The target is a putative lumazine-binding protein from Pseudomonadota, or possibly one domain of it. Its binding site combines helices and strands rich in aromatic side chains with loops carrying many polar and charged ones.

Target sequence: MKLAAVFFATICMTSGVFAQDAEMAAATVPLQNYIRAHETGNADFVRKAFASDARVSGYMGGKLISWSVEQYAGRFNGKAANDEAQRKRSFEIVDLTQDAAVGKVVLDYPSIKFVDYMTLLKIDGEWKIVNKSFNAQVKPAPQK

The starting design is a 75-residue minibinder: MDLDRLSREELVQRFLGLFFGIAPEPGESLDDFARRARSVLSDDARAVMREHFDAVVAPGYDRESLRNLIDDFRP

Modelled complex:
Amino acid sequence: MKLAAVFFATICMTSGVFAQDAEMAAATVPLQNYIRAHETGNADFVRKAFASDARVSGYMGGKLISWSVEQYAGRFNGKAANDEAQRKRSFEIVDLTQDAAVGKVVLDYPSIKFVDYMTLLKIDGEWKIVNKSFNAQVKPAPQK
Amino acid sequence: MDLDRLSREELVQRFLGLFFGIAPEPGESLDDFARRARSVLSDDARAVMREHFDAVVAPGYDRESLRNLIDDFRP
């Protein structure tokens, strides 16, 4: 009983640490799919990354926009951009607690930089983006 | 939609629609559309956004630059 109790407690502690690391890794999957959508122009990766009832919102041209996932997916044309090689992207999970997380994605493009703040939930065993709020930083127009 | 198949006029209209939510009315010429869109934009736009608008509606703004700009402006 004493040896079995110690062995059980040790296993529980190490299993908890590995579960958190695995959960951190799993929570990046929707961010990776989101980036894949931008790399390829393939809207299926948007639908894979987002929960079906998620929203995409932010300011464009001084106007607050708010899109459903299907409205957002419709902005993807099925092709990579001609200047894909000049596009820089990064992502991270900022914080994670059990089945909820916050992520950040940066899309740094030749004419504009987007900073995306993502909220994520684990839904039916799978991590999904449930909200995207973005900031758009327009770069100066090319000089003559 | 294949941007390579669009005319310059269609690319201008697409950029204005994607970023400013402005669409031409039936029978509206590109010049009249740009003029109307410019007046709406001037009330709410930041200076850098007005620079991009003025550039893309100018006749000399080349088609390849316009295509690249449209691809950049997807959140």

All structures and effects on binding here are computed, and nothing has been measured in a lab. Each candidate mutates the binder and is compared with the current lead, the best design so far.

## Candidate 1: D71→A

Problem: Binder D71, in helix 4, rests against target A81 and hydrogen-bonds through its backbone to target R87. What does D71→A do?

Solution: It ranks worse, with no reliable binding pose. Alanine keeps the backbone groups, so the aspartate side chain may matter, perhaps by complementing the nearby arginine.

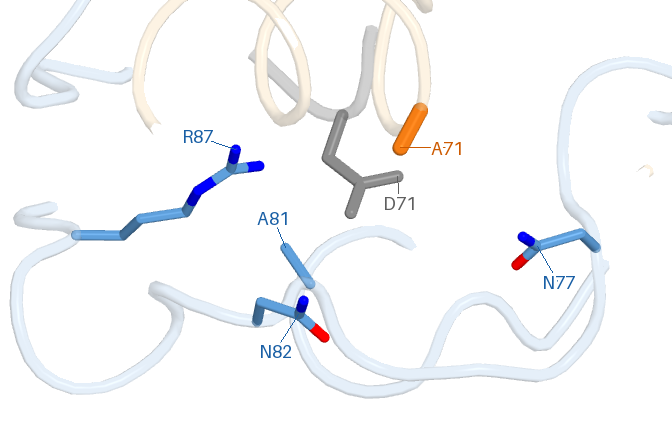
D71→A near target A81 and R87, with the old side chain gray, the new one orange and target residues blue. Here and below, any dashes link polar atoms that lie close in one sampled model; some don't hold up in repeat predictions, and the text doesn't count them.

## Candidate 2: L69→M

Problem: Binder L69, also in helix 4, only grazes target S111. How does L69→M fare?

Solution: The mutation is expected to hurt, and the pose becomes uncertain. Such a faint contact does not explain why.

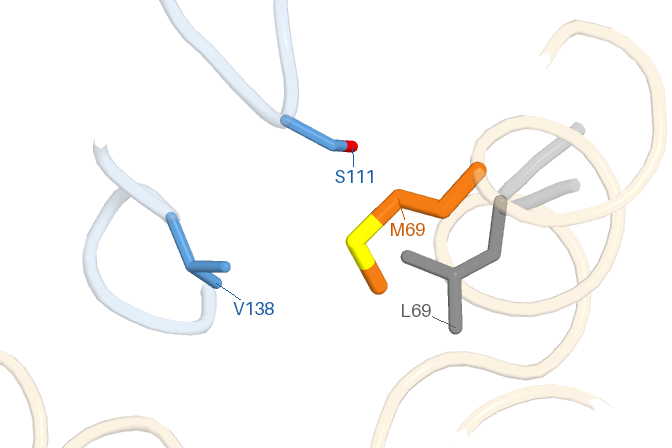
L69→M with target S111 and V138.

## Candidate 3: F19→S, D72→Y, R74→Q

Problem: Binder F19 lies against target M60. Binder D72 forms a salt bridge with target R87 and hydrogen-bonds to S111, while binder R74 bonds to the backbone of target H38 and leans on R75 and F76. What follows from F19→S, D72→Y and R74→Q?

Solution: The candidate ranks far worse and cannot be placed reliably. An aromatic contact and two charges go at once, so no single mutation takes the blame.

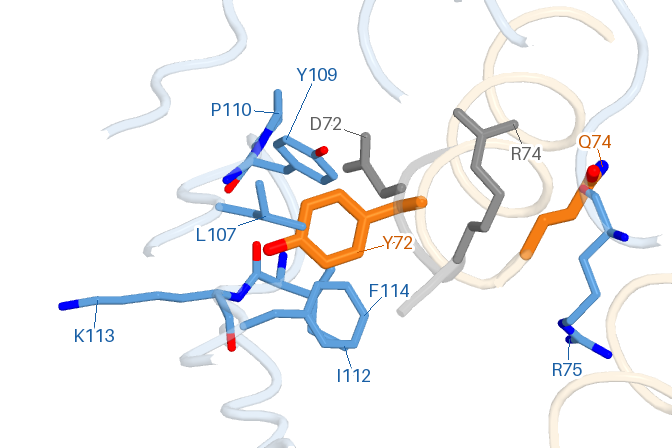
D72→Y and R74→Q laid onto the earlier pose, with target R75, Y109 and F114.

## Candidate 4: D2→N, F19→H, D71→Y

Problem: Binder D2 forms a salt bridge with target K79, while binder F19 and D71 touch target M60 and A81 respectively. What about D2→N, F19→H and D71→Y?

Solution: Predicted binding weakens sharply, leaving no dependable pose. Losing two acids near a basic loop could contribute, as could a more polar ring beside methionine.

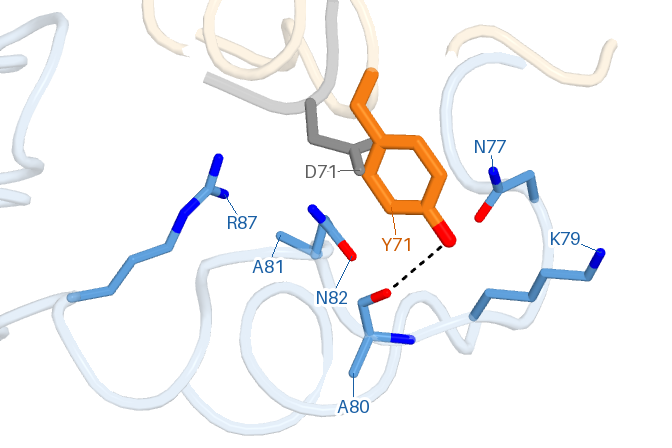
D71→Y with target K79, A81 and R87.

## Candidate 5: V48→F

Problem: Binder V48, in helix 3, sits against target V138 and K139. What is the effect of V48→F?

Solution: It ranks worse, and its placement is unclear. A phenyl ring may be too bulky for the space valine fills.

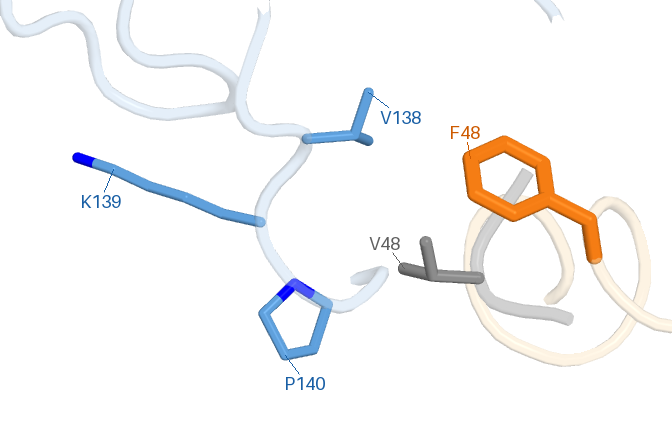
V48→F laid onto the earlier pose, with target V138, K139 and P140.

## Candidate 6: V48→E, M49→W, R74→L

Problem: Binder V48 and M49 both contact target V138, and binder R74 reaches target H38, R75 and F76. How do V48→E, M49→W and R74→L fare together?

Solution: They are expected to hurt badly, and no convincing pose emerges. Charge beside a valine, added bulk and arginine's lost hydrogen bonding are all plausible causes.

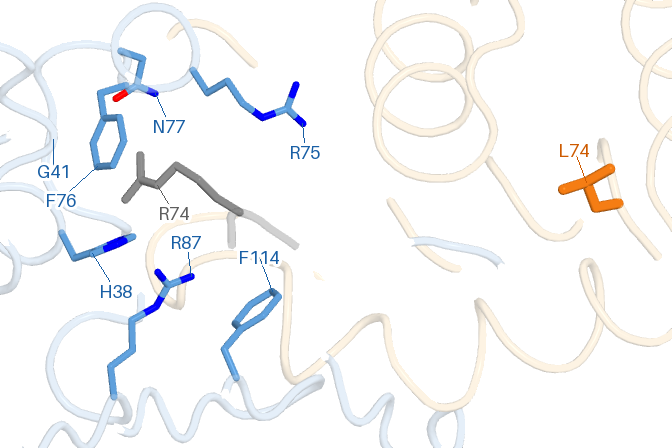
R74→L laid onto the earlier pose, with target H38, R75 and F76.

## Candidate 7: M1→Y, D71→Y, F73→Y

Problem: Binder M1 brushes target N77, binder D71 meets target A81 and R87, and binder F73 nestles against target I112 and V138. What happens with M1→Y, D71→Y and F73→Y?

Solution: This candidate ranks worse, with an uncertain pose. A hydroxyl at position 73 may suit its greasy neighbors poorly, but the three effects cannot be separated.

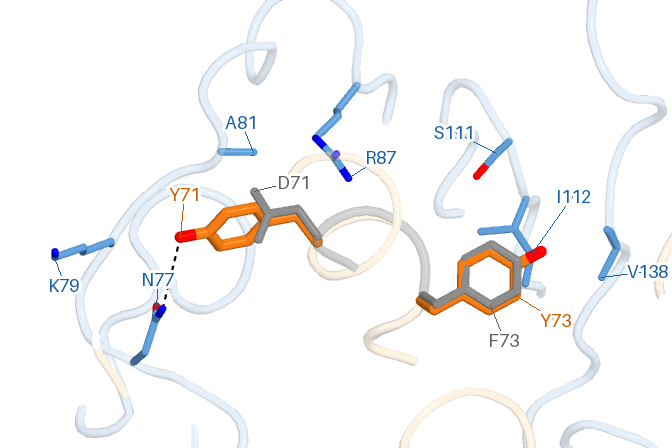
F73→Y and D71→Y with target A81, R87, I112 and V138.

## Candidate 8: A23→E, E51→S, L69→S

Problem: Binder A23, in a loop, has no lasting target contact, while binder E51 and L69 only skim target A141 and S111 respectively. What do A23→E, E51→S and L69→S do?

Solution: The candidate ranks far better and becomes the current lead, carrying all three mutations forward. Binder S51 hydrogen-bonds to the backbone of target A141, E23 lightly touches target K63, and S69 makes no steady contact.

The pose also shifts. Binder F19 and F20 gain contact with target V138, and F19 with S111, while binder D2, M49 and D71 lose their respective contacts with target K79, V138 and A81. A short serine bonding to exposed backbone may favor this arrangement, though no mutation is tested alone.

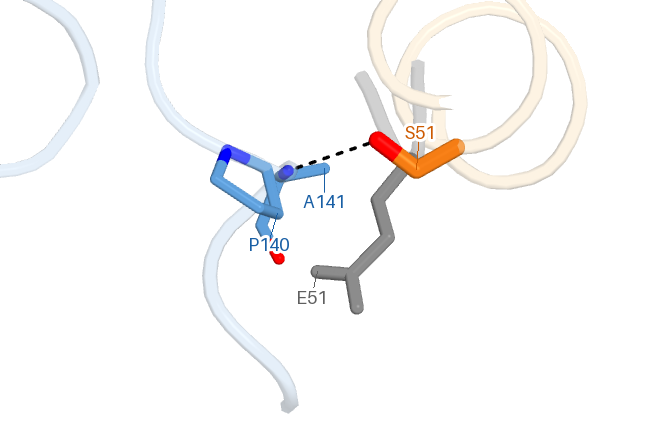
E51→S with target P140 and A141, the old binder laid onto the new pose.

## Candidate 9: E25→R

Problem: Binder E25 lies in a loop without steady target contact. Does the charge reversal E25→R matter?

Solution: The ranking is essentially unchanged, so the current lead stays. Arginine finds no stable partner either, which probably explains the indifference.

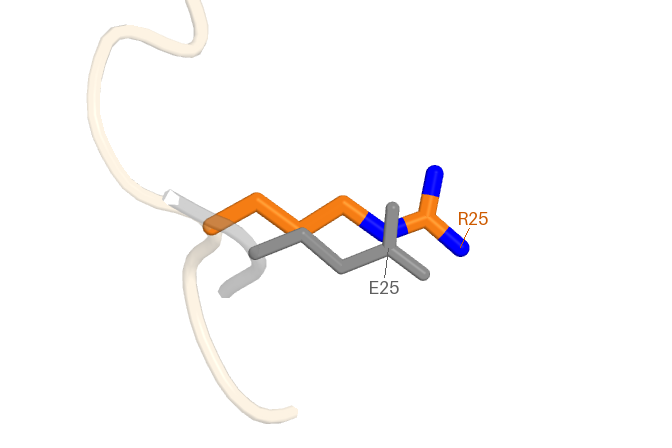
E25→R, with no target residue close enough to draw.

## Candidate 10: R74→Q

Problem: Binder R74 now lies along target R75 and F76 and hydrogen-bonds to target N77 and the K79 backbone. What does R74→Q do alone?

Solution: It is predicted to weaken binding greatly, and the pose is no longer reliable. Glutamine is polar but shorter and neutral, so it probably cannot match arginine's reach and multiple hydrogen bond donors.

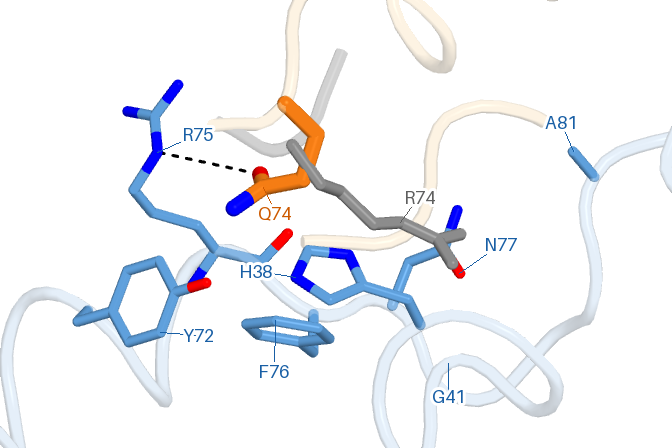
R74→Q with target R75, F76 and N77.

## Candidate 11: P75→H

Problem: P75, the binder's last residue, nests among target W67, F114 and F134, with backbone hydrogen bonds to target Y72 and K132. How does P75→H fare?

Solution: It ranks far worse, without a trustworthy pose. Proline's compact, rigid ring likely fits this aromatic pocket in a way the larger histidine cannot.

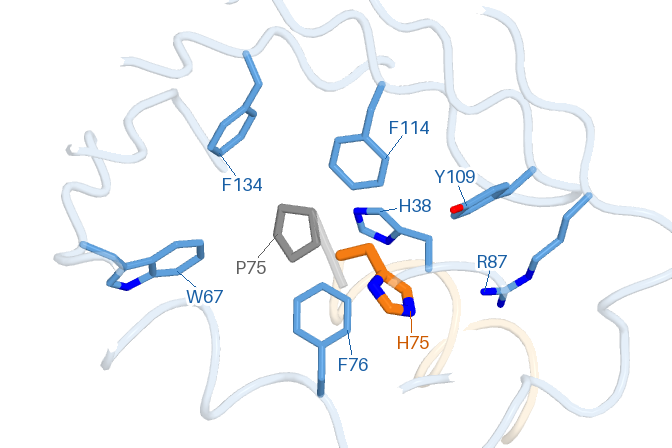
P75→H with target W67, F114 and F134.

## Candidate 12: D72→W

Problem: Binder D72 now touches target A81 and hydrogen-bonds to both the side chain and backbone of target N82, close to the like-charged D83. What comes of D72→W?

Solution: The mutation is expected to hurt considerably. Tryptophan covers target A80, A81 and N82 and bonds to the A80 backbone, but the hydrogen bonds to N82 vanish, including one from binder N68. That polar network seems to be worth more than the added surface.

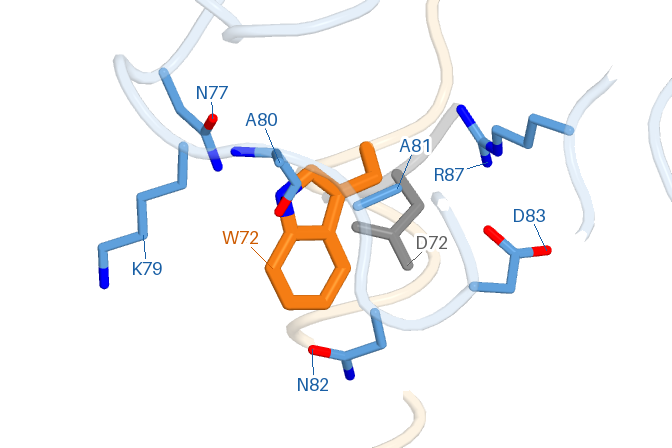
D72→W with target A80, A81, N82 and D83.

## Candidate 13: P75→F

Problem: Binder P75 is surrounded by the rings of target W67, F114 and F134. What happens with P75→F?

Solution: Predicted binding drops steeply, and the binder has no clear placement. With histidine and phenylalanine both faring badly, size and backbone shape appear to matter more than hydrophobicity alone.

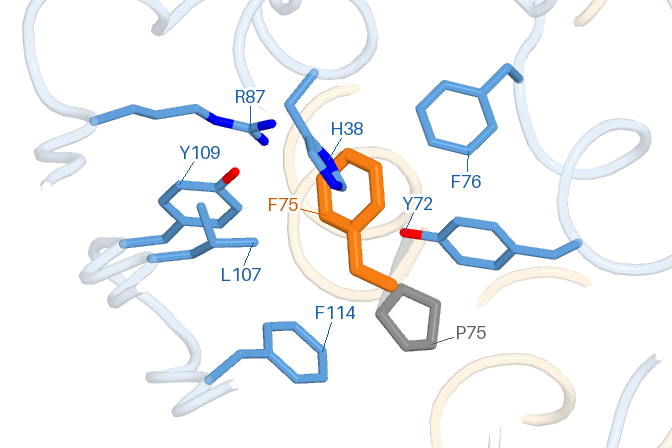
P75→F with target Y72, F76 and F114.

## Candidate 14: M49→F

Problem: Binder M49, in helix 3, has had no steady target contact since the pose shifted. What does M49→F do?

Solution: It ranks better and is carried forward in the current lead. Phenylalanine makes no lasting target contact either, so the interface offers no explanation. It might firm up the binder's own core.

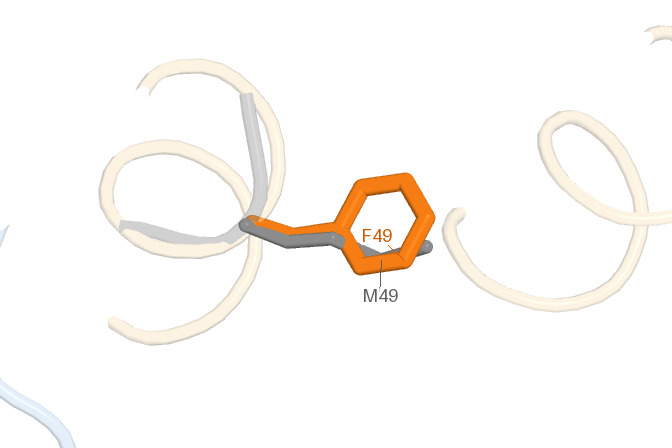
M49→F, with no target residue near enough to show.

## Candidate 15: D72→P

Problem: Binder D72 contacts target A81 and makes two hydrogen bonds to target N82. How does D72→P compare?

Solution: It ranks far worse. Proline keeps only the A81 contact, and the pose shifts: binder F20 and V48 leave target V138 as binder F15 moves in. As with tryptophan, losing the N82 bonds is a likely cause, and proline may also distort helix 4.

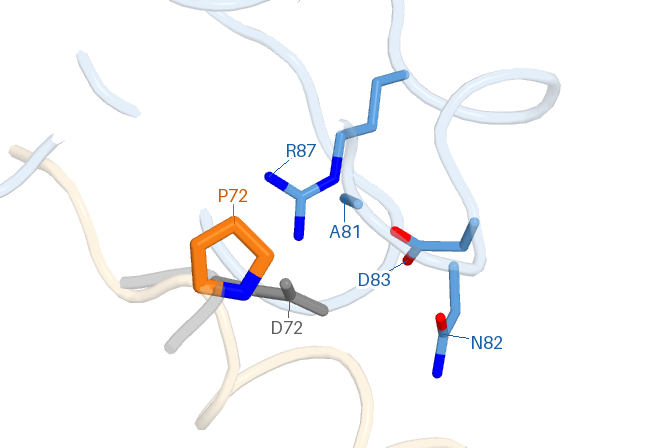
D72→P with target A81, N82 and D83.

## Candidate 16: L18→W, F20→S, R74→T

Problem: Binder L18 grazes target M60 and R75, binder F20 rests on target V138, and binder R74 hydrogen-bonds to target R75, N77 and K79. What follows from L18→W, F20→S and R74→T?

Solution: Together they are predicted to weaken binding substantially. Binder W18 settles against target M60, but S20 only brushes target G61, and T74 makes faint contacts without arginine's hydrogen bonds. The gains, including a salt bridge from binder D72 to target R87, apparently cannot cover the losses.

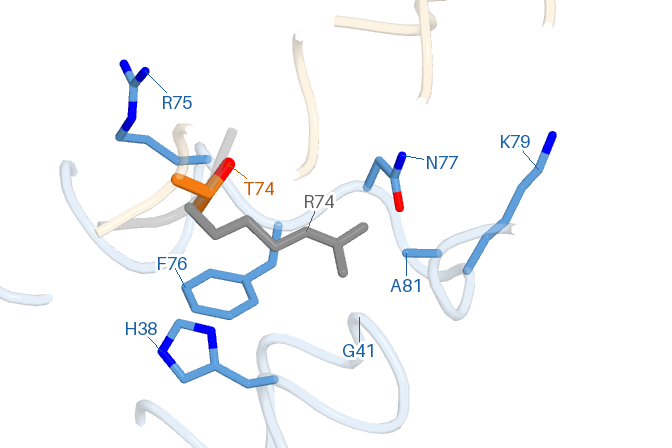
R74→T with target H38, R75, N77 and K79.

## Candidate 17: L18→V, F20→L, R74→D

Problem: Binder L18 lightly touches target M60 and R75, binder F20 meets target V138, and binder R74 engages target R75 through K79. What about L18→V, F20→L and R74→D?

Solution: The candidate ranks far worse and lacks a credible pose. Aspartate cannot donate arginine's hydrogen bonds, a reasonable suspect given candidate 10, though the smaller hydrophobic residues may contribute.

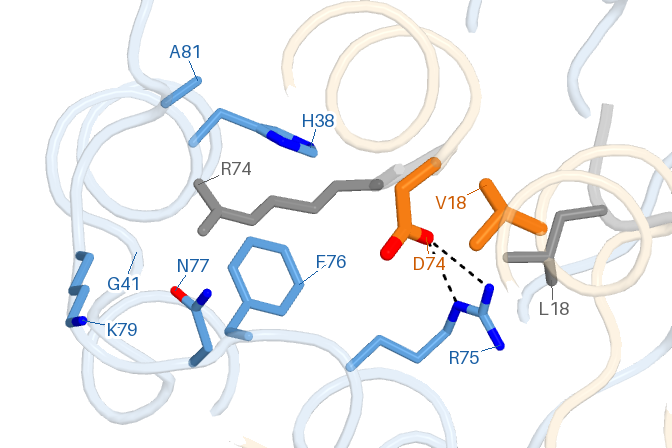
R74→D and L18→V with target R75, F76, N77 and K79.

## Candidate 18: D44→E

Problem: Binder D44, in helix 3, has no steady contact with the target. What is the effect of D44→E?

Solution: It is expected to hurt a great deal. Glutamate also stays clear of the target, yet the pose shifts, with binder F15 replacing F20 and V48 against target V138. Local contacts do not explain this, though aspartate may help set the helix's geometry.

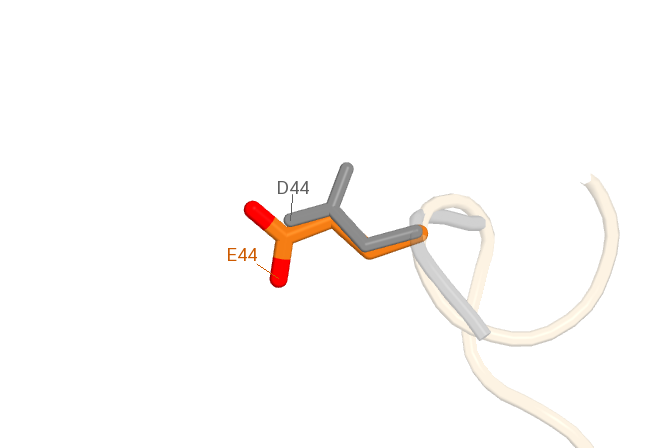
D44→E, the old binder laid onto the new pose, with no target residue close enough to draw.

## Candidate 19: F20→Y

Problem: Binder F20, in helix 1, presses against target V138. What does adding a hydroxyl through F20→Y do?

Solution: It ranks far worse, although tyrosine keeps the V138 contact and gains a backbone-to-backbone hydrogen bond with target G61. The contacts do not account for the drop, but burying a hydroxyl could be costly.

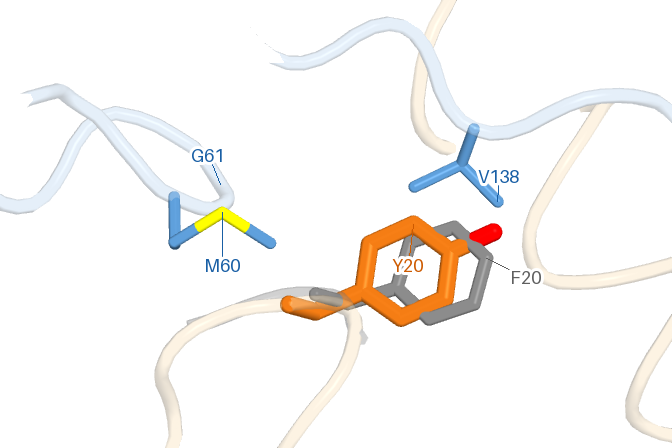
F20→Y with target M60, G61 and V138.

## What the target wants

The best design is candidate 14, which carries A23→E, M49→F, E51→S and L69→S. It ranks far better than the start, and its interface is predicted with confidence.

Final sequence: MDLDRLSREELVQRFLGLFFGIEPEPGESLDDFARRARSVLSDDARAVFRSHFDAVVAPGYDRESLRNSIDDFRP

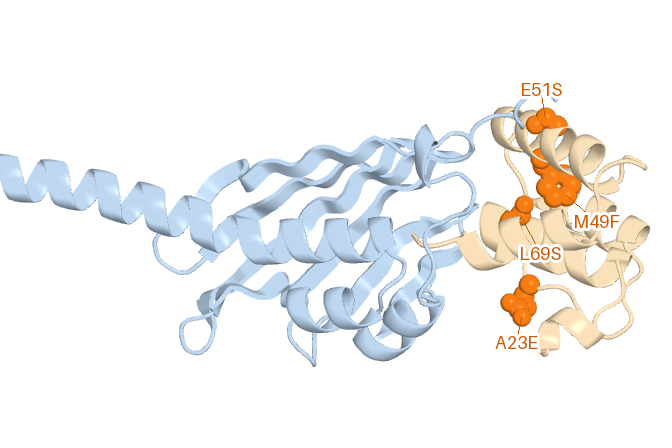
The final complex, with the target pale blue, the binder pale orange and side chains that differ from the start as orange spheres.

The predictions favor a binder anchored by its C-terminal end. That means a compact proline at 75 among target W67, F114 and F134, and a long, hydrogen-bonding arginine at 74 beside target R75, F76, N77 and K79. Aspartate at 72 joins binder N68 in bonding to target N82, while binder F73 rests on target M60.

Around target V138, they favor hydrophobic side chains: phenylalanines at binder positions 19 and 20 and a small valine at 48. Binder S51 and H52 add hydrogen bonds to the target's backbone at A141 and, for H52, K139. Phenylalanine at 49 is expected to help without steadily touching the target.

The predictions argue against larger rings at binder positions 48 and 75, a hydroxyl on F20, and replacing D72 or R74. They also warn against assuming that positions away from the interface are free to change: E25 tolerates a charge reversal, yet lengthening D44 by one carbon is predicted to weaken binding sharply.